The target was a small glutaredoxin domain-containing protein, and the binder was a nanobody. The site combined a largely nonpolar helical surface with the more polar loops beside it.

Target sequence: MKKVTVYSQPDCPPCTVVKAFLQEYKVEYEEKDIKKDKRARDELINKYQSYSTPTVVIGEEIVTGFDLEKLRKLLNL

Starting nanobody: EVQLVESGGRLVRTGGSLRLSCAASGYTSSNYFDGWFRQAPGKEREVVAAITSSESFTWYADSVKGRFTISRDNAKNTVYLQMNSLKPEDTAVYYCARWQRETIPGRKTGILYYWGQGTQVTVSS

A model of the two together, with the target as the first chain:
């Protein structure tokens, strides 16, 4: 299984939906809260060139924003 | 700025039906989403359903599939949640939310989302 990381923040409706989706499919993921963790925010911007949450990193693939169909495809669900 | 106001929450019996409304006012660009969320006492807020502004895509949590339907009336800028076959475990404060793609604050983009104030739904046995 490829490593899955979700960059999120508090009170973020699409973040909540993405996490619920992953949990319903029993996909394990690490959550990084960009409001609580400045290194996670810098990583999101500088490493992944993403300025939005949710952002989901699946191995070398990146899903920025709210796109459940792309997540489904990349995770073979 | 967008303002969201939920209405329609009340006490209903198990097996009953209820329709919630979320009236939106203010400006939103195209390509946004609306969703219904709920929070029961002592629990974290959970997502119930989501819909795109065009109605081309809907998503439902497994716990409500087949029982709840999200819809919208774009002329009234209103989002609905039709709840059928209600169960006591559906008891919660229901919130609507609206969001669109944005980036992190401090750039030209960021996360832009809005929450309503909530409406109480109570399902009695």
């Amino acid at each position: 299984m490829k490593k899955v990381t979700v960059y999120s923040q508090p009170d973020c409706p699409p973040c909540t939906v993405v996490k619920a989706f992953l949990q319903e499919y029993k996909v394990e993921y690490e959550e990084k809260d960009i409001k609580k963790d400045k290194r996670a925010r810098d990583e999101l911007i500088n490493k992944y060139q993403s300025y939005s949450t949710p952002t989901v990193v699946i191995g070398e693939e990146i899903v920025t924003g709210f796109d459940l169909e792309k997540l489904r495809k990349l995770l073979n669900l | 700025e967008v303002q969201l106001v939920e209405s329609g929450g009340r006490l209903v019996r198990t097996g009953g039906s209820l329709r919630l409304s979320c009236a939106a006012s203010g400006y939103t660009s195209s390509n946004y989403f609306d969703g219904w969320f709920r929070q029961a006492p002592g629990k974290e807020r959970e997502v119930v359903a989501a819909i795109t502004s065009s109605e081309s895509f809907t998503w439902y949590a497994d716990s409500v599939k087949g029982r709840f339907t999200i819809s919208r009336d774009n002329a009234k800028n209103t989002v609905y949640l039709q709840m059928n076959s209600l169960k006591p475990e559906d008891t919660a404060v229901y919130y609507c939310a609206r969001w669109q793609r944005e980036t992190i604050p401090g750039r030209k983009t960021g996360i832009l989302y809005y929450w309503g104030q909530g409406t109480q739904v109570t399902v009695s046995s």

All structures and binding outcomes described here came from computation, and none was measured. Residues are numbered sequentially along each chain, without an antibody scheme.

The target's helices contributed Pro13, Pro14, Thr16, Val17, Ala20, Phe21, Glu24, Tyr25 and Leu68 to the site, and its loops added Gln9, Asp11, Cys12, Tyr51, Ser52, Thr53 and Phe66. The nanobody met this surface with its three binding loops (CDR1 to CDR3) and part of its framework. Each step made one mutation in the template, the best design up to that point, and was judged against it.

## Step 1: Trp99 to Val

Changing tryptophan 99 to valine in CDR3 made the modelled interaction far weaker. The indole had lain against target Pro13, Pro14, Val17 and Phe66, whereas valine reached only Phe66. The nanobody shifted, and its framework residues Phe37 and Val47 lost target Val17.

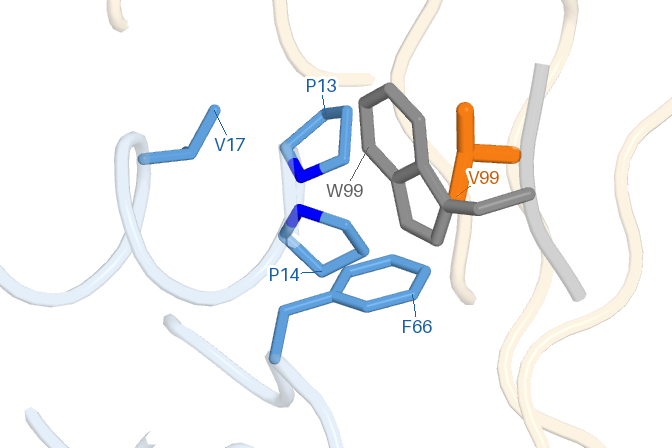
Tryptophan 99 (gray) to valine (orange), with target Pro13, Pro14, Val17 and Phe66 in blue. Dashes in these pictures mark polar contacts in a single prediction; the text follows the consensus of the predictions, so the two can differ.

## Step 2: Trp99 to Ile

Tryptophan 99 to isoleucine also scored far below the template. The complex could not be modelled reliably, leaving the new contacts unknown. Hydrophobic character alone apparently could not replace a broad, flat ring system.

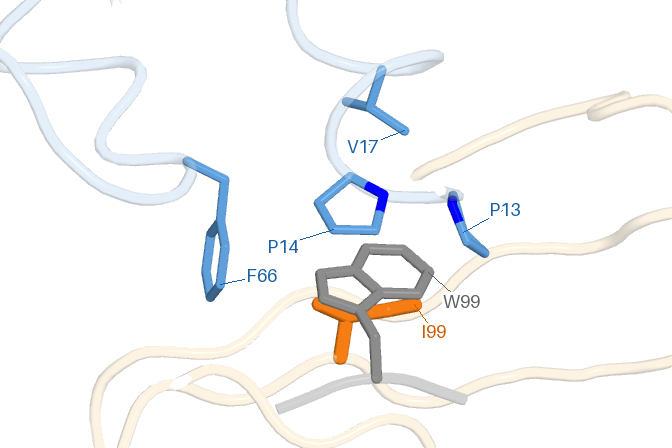
Tryptophan 99 to isoleucine, beside target Pro13, Pro14, Val17 and Phe66.

## Step 3: Tyr113 to Phe

Tyrosine 113 to phenylalanine in CDR3 was predicted to boost binding, and the variant became the template. The ring stayed against target Cys12 and Pro13 but gave up Asp11, including a hydrogen bond to its backbone. Elsewhere, binder Trp59 reached target Glu24, and binder Thr103 hydrogen-bonded to Ser52. Removing the hydroxyl may have let the ring settle more comfortably.

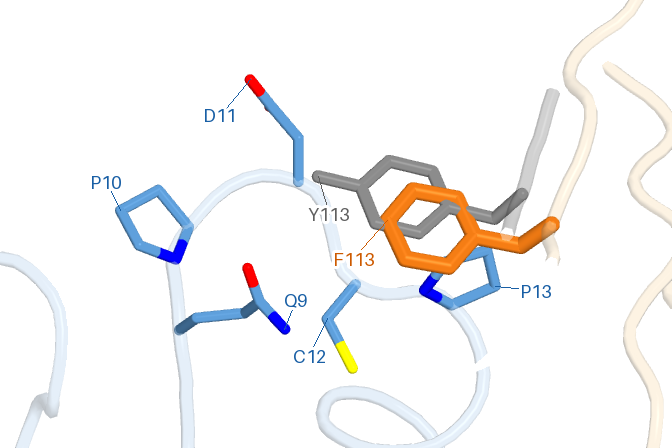
Tyrosine 113 to phenylalanine, with the target stretch from Gln9 to Pro13.

## Step 4: Ile111 to Asp

Isoleucine 111 to aspartate, also in CDR3, scored above the template and was carried forward. Isoleucine had touched target Ser52 and Thr53; aspartate had no lasting partner, and the bond from binder Thr103 to Ser52 disappeared. These losses did not explain the improvement.

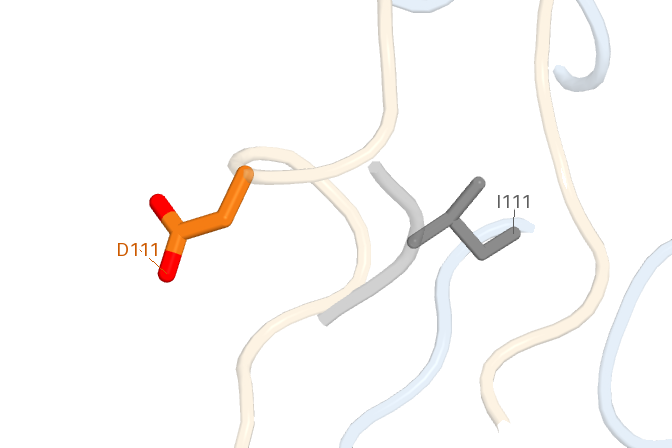
Isoleucine 111 to aspartate, with the old binder laid onto the new pose and no target residue near enough to draw.

## Step 5: Arg101 to Ser

Mutating arginine 101 to serine was expected to hurt binding badly. This CDR3 arginine had made no persistent contact, while serine hydrogen-bonded to the backbone of target Phe66. However, the nanobody moved, separating its Phe37, Asp62 and Ala97 from target Thr16, Glu24 and Pro13, respectively. The new bond seemed poor compensation.

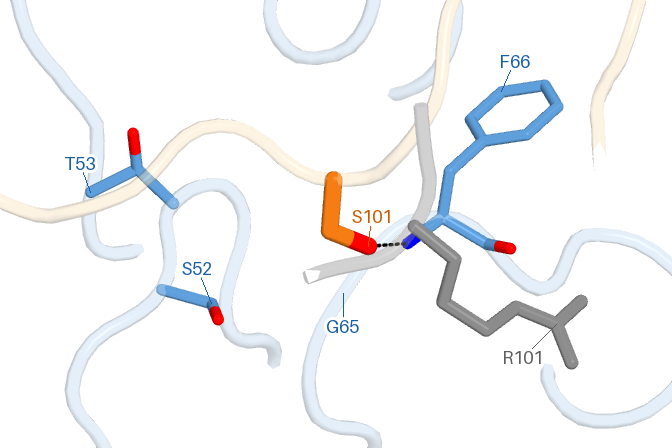
Arginine 101 to serine, near target Ser52, Thr53, Gly65 and Phe66.

## Step 6: Arg101 to Phe

With arginine 101 changed to phenylalanine, the nanobody was predicted to bind far worse. No trustworthy pose emerged. Since both a small polar residue and a large aromatic one fared poorly, arginine may have mattered through its charge or its influence on loop shape.

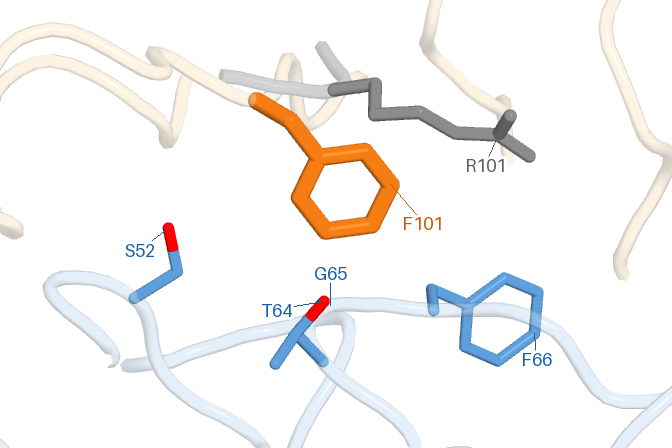
Arginine 101 to phenylalanine, near target Ser52, Thr64, Gly65 and Phe66.

## Step 7: Trp99 to Thr

Tryptophan 99 to threonine weakened the modelled interaction. Of the indole's target partners, threonine retained only Pro14. Binder Phe33 took up contacts with Pro13, Pro14 and Val17, apparently an incomplete substitute, while binder Trp59 and Asp62 lost interactions with target Glu24.

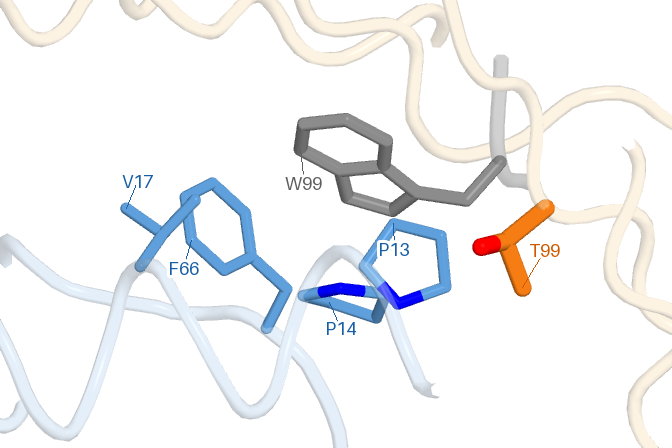
Tryptophan 99 to threonine, with target Pro13, Pro14, Val17 and Phe66.

## Step 8: Phe33 to Leu

In CDR1, phenylalanine 33 to leucine scored far below the template. Leucine preserved the contact with target Phe66 and added Val17, but the pose changed, and binder Phe37, Val47 and Trp59 all lost Val17. The pairing of two aromatic rings may have helped orient the nanobody.

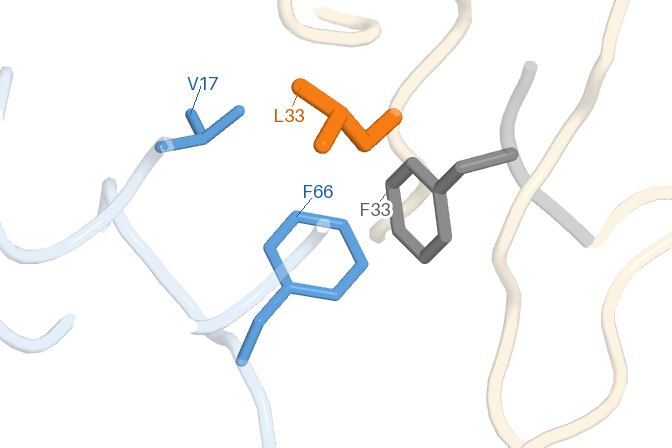
Phenylalanine 33 to leucine, beside target Val17 and Phe66.

## Step 9: Trp59 to Glu

Tryptophan 59 to glutamate in CDR2 was predicted to diminish binding sharply. Tryptophan had covered target Val17, Ala20, Glu24 and Leu68; the variant could not be placed with confidence. A carboxylate was probably ill suited to a mostly nonpolar patch bordered by another acid.

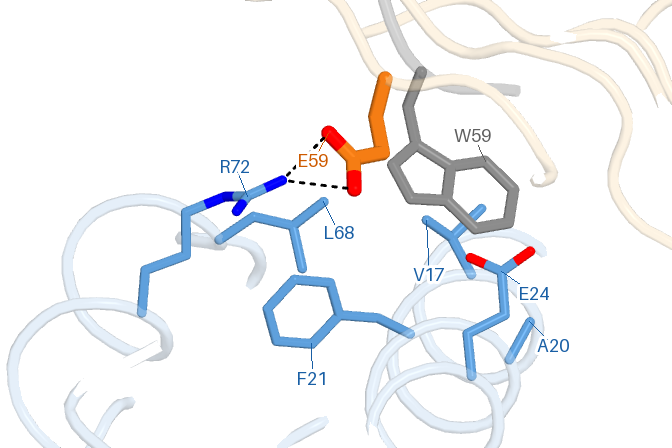
Tryptophan 59 to glutamate, among target Val17, Ala20, Phe21, Glu24, Leu68 and Arg72.

## Step 10: Trp99 to Asp

The modelled interaction became much weaker on changing tryptophan 99 to aspartate. Aspartate touched only target Pro14, and framework Trp115 lost its hold on target Asp11. A new salt bridge between binder Lys65 and target Glu24 apparently could not offset the lost packing and the likely cost of a charge beside nonpolar residues.

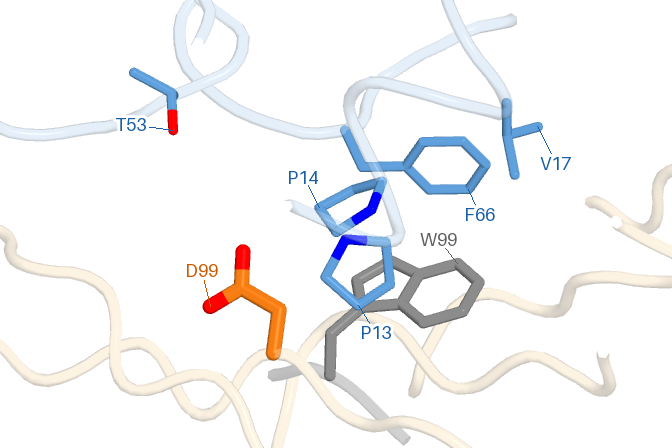
Tryptophan 99 to aspartate, with target Pro13, Pro14, Val17, Thr53 and Phe66.

## Step 11: Phe57 to Gly

Phenylalanine 57 to glycine in CDR2 left predicted binding about the same, so the template was retained. The ring's contact with target Leu68 vanished, as did that of binder Trp59 with Val17. Salt bridges from binder Lys65 to target Glu24 and binder Arg101 to target Asp67 may have balanced the losses.

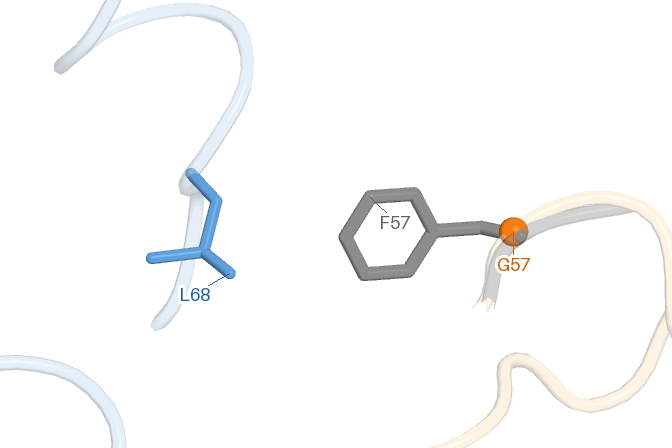
Phenylalanine 57 to glycine, beside target Leu68.

## Step 12: Phe113 to Leu

Phenylalanine 113 to leucine was expected to hurt binding greatly. In the template, the ring lay against target Gln9, Cys12, Pro13 and Pro14; with leucine, the binding arrangement was uncertain. Although the original hydroxyl had been dispensable, the aromatic ring appeared to be needed.

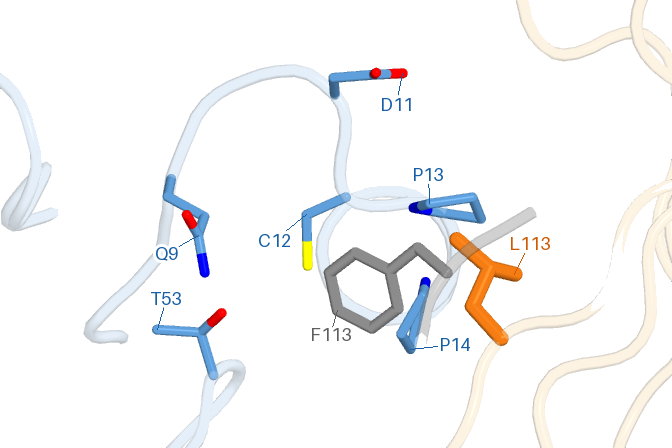
Phenylalanine 113 to leucine, with target Gln9, Asp11, Cys12, Pro13, Pro14 and Thr53.

## Step 13: Trp99 to Val

Repeated on the current template, tryptophan 99 to valine again scored far below it. Valine kept only target Phe66, and the displaced nanobody lost the contacts of its Phe37, Val47 and Trp59 with Val17. The mutations at 111 and 113 had evidently not relieved the dependence on tryptophan.

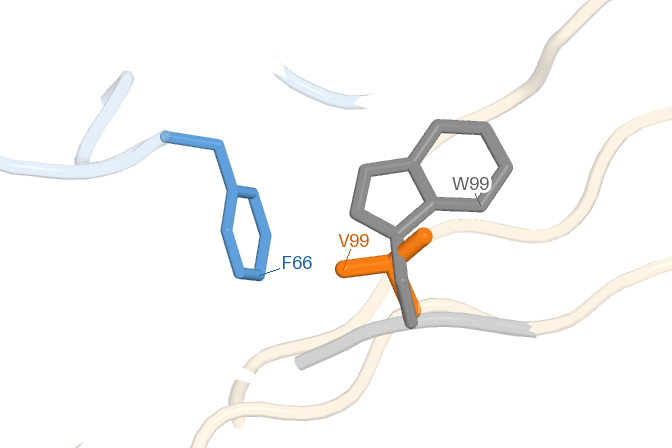
Tryptophan 99 to valine near target Phe66, with the old binder laid onto the new pose.

## Step 14: Lys108 to Phe

Lysine 108 to phenylalanine in CDR3 scored about level with the template and was not adopted. Lysine had only grazed target Tyr51, whereas phenylalanine rested against Ile34, Ile45 and Tyr51. This extra packing at the edge of the site brought no predicted benefit, for reasons the contacts did not reveal.

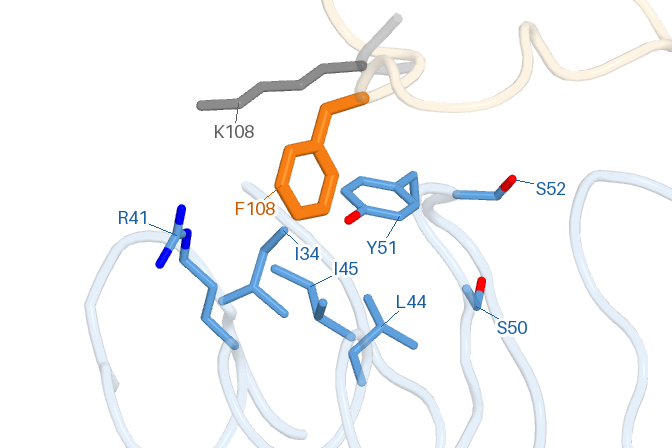
Lysine 108 to phenylalanine, with target residues including Ile34, Ile45 and Tyr51.

## Step 15: Trp99 to Lys

Changing tryptophan 99 to lysine greatly diminished predicted binding. Lysine touched target Pro14 and hydrogen-bonded to the backbone of Thr53, but gave up Pro13, Val17 and Phe66. Binder Phe33 again spread onto the prolines and Val17. A flexible, charged chain seemed unable to cover this patch as the indole had.

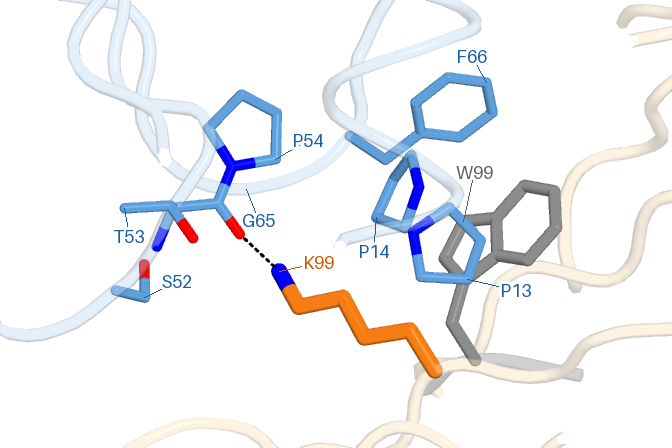
Tryptophan 99 to lysine, with target residues including Pro13, Pro14, Thr53 and Phe66.

## Step 16: Glu102 to Tyr

Glutamate 102 to tyrosine in CDR3 gave a nanobody predicted to bind much worse. Glutamate had hydrogen-bonded to target Ser52, while tyrosine found no stable partner. Binder Trp115 also lost its bond to the backbone of target Asp11, suggesting that these polar links helped secure the nanobody against the target's loops.

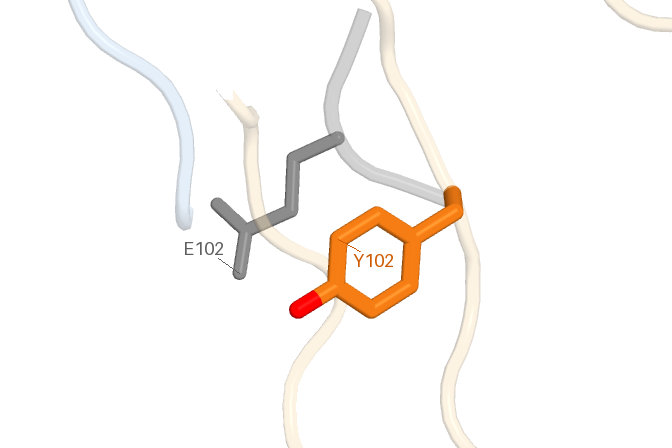
Glutamate 102 to tyrosine, with the old binder laid onto the new pose and no target residue within drawing range.

## Step 17: Phe57 to Val

Phenylalanine 57 to valine was expected to help binding and entered the template. Like glycine, valine gave up target Leu68, but this time binder Trp59 kept Val17 and gained Phe21. A small branched side chain may have made room for the nearby indole while offering support that glycine could not.

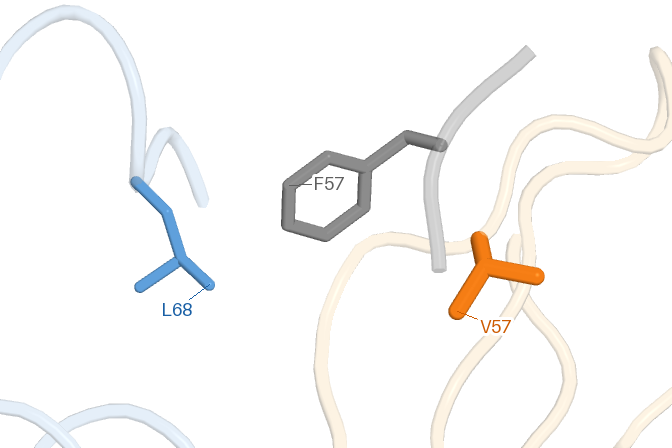
Phenylalanine 57 to valine, beside target Leu68.

## Step 18: Trp99 to Thr

On the new template, tryptophan 99 to threonine made the modelled interaction far weaker, a larger setback than in step 7. Threonine again held only target Pro14, with binder Phe33 reaching the prolines and Val17. Here the pose also shifted and binder Phe37 lost Val17, which may account for the steeper fall.

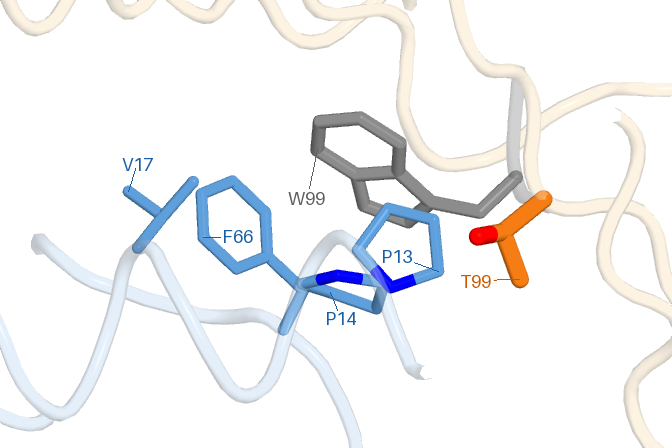
Tryptophan 99 to threonine, near target Pro13, Pro14, Val17 and Phe66.

## Step 19: Trp59 to Met

Tryptophan 59 to methionine scored far below the template. Methionine kept target Ala20 and Phe21 but lost Val17, Glu24 and Leu68. The nanobody settled differently, with its Thr52 and Ser54 hydrogen-bonded to target Glu69. Together with step 9, this suggested that the position depended on the indole's breadth as well as its nonpolar surface.

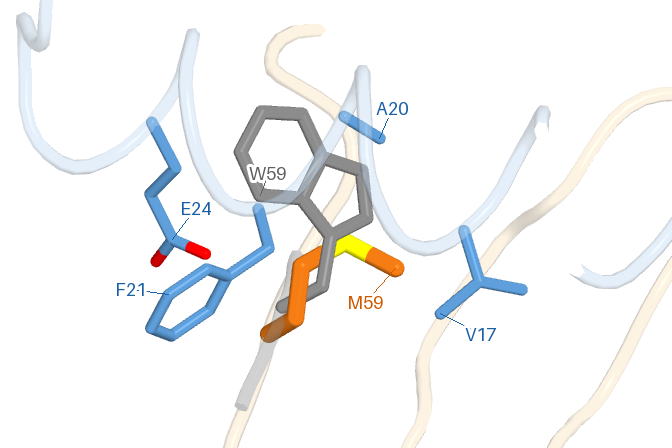
Tryptophan 59 to methionine near target Val17, Ala20, Phe21 and Glu24, with the old binder laid onto the new pose.

## The resulting design and the target's preferences

The best design came from step 17 and combined tyrosine 113 to phenylalanine, isoleucine 111 to aspartate and phenylalanine 57 to valine. It was predicted to bind far better than the starting nanobody, and its interface was modelled with confidence.

Final nanobody: EVQLVESGGRLVRTGGSLRLSCAASGYTSSNYFDGWFRQAPGKEREVVAAITSSESVTWYADSVKGRFTISRDNAKNTVYLQMNSLKPEDTAVYYCARWQRETIPGRKTGDLFYWGQGTQVTVSS

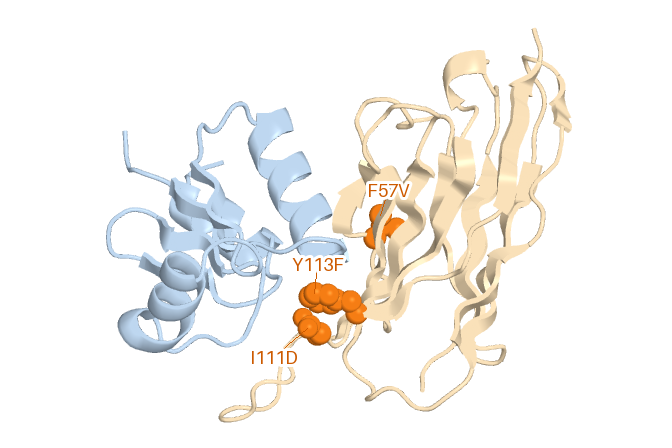
The final complex, with the target pale blue, the binder pale orange and the side chains that differ from the start as orange spheres.

Above all, the predictions favored aromatic rings over the target's nonpolar surface. Binder Trp99 spanned Pro13, Pro14, Val17 and Phe66; binder Trp59 covered the helix face from Val17 to Glu24, along with Leu68. The nanobody's Phe33 met Phe66, and its Phe113, preferred to tyrosine, lay against Gln9, Cys12 and both prolines. Framework Phe37, Val47 and Trp115 extended this packing, although they were never varied.

Around that core, the predictions favored valine at binder position 57, arginine at 101, glutamate at 102 and aspartate at 111, which hydrogen-bonded to target Gln9 in the final model. They argued against replacing the central rings with aliphatic, polar or charged side chains, even where new hydrogen bonds or salt bridges appeared, and against assuming that a residue without steady target contacts was free to change.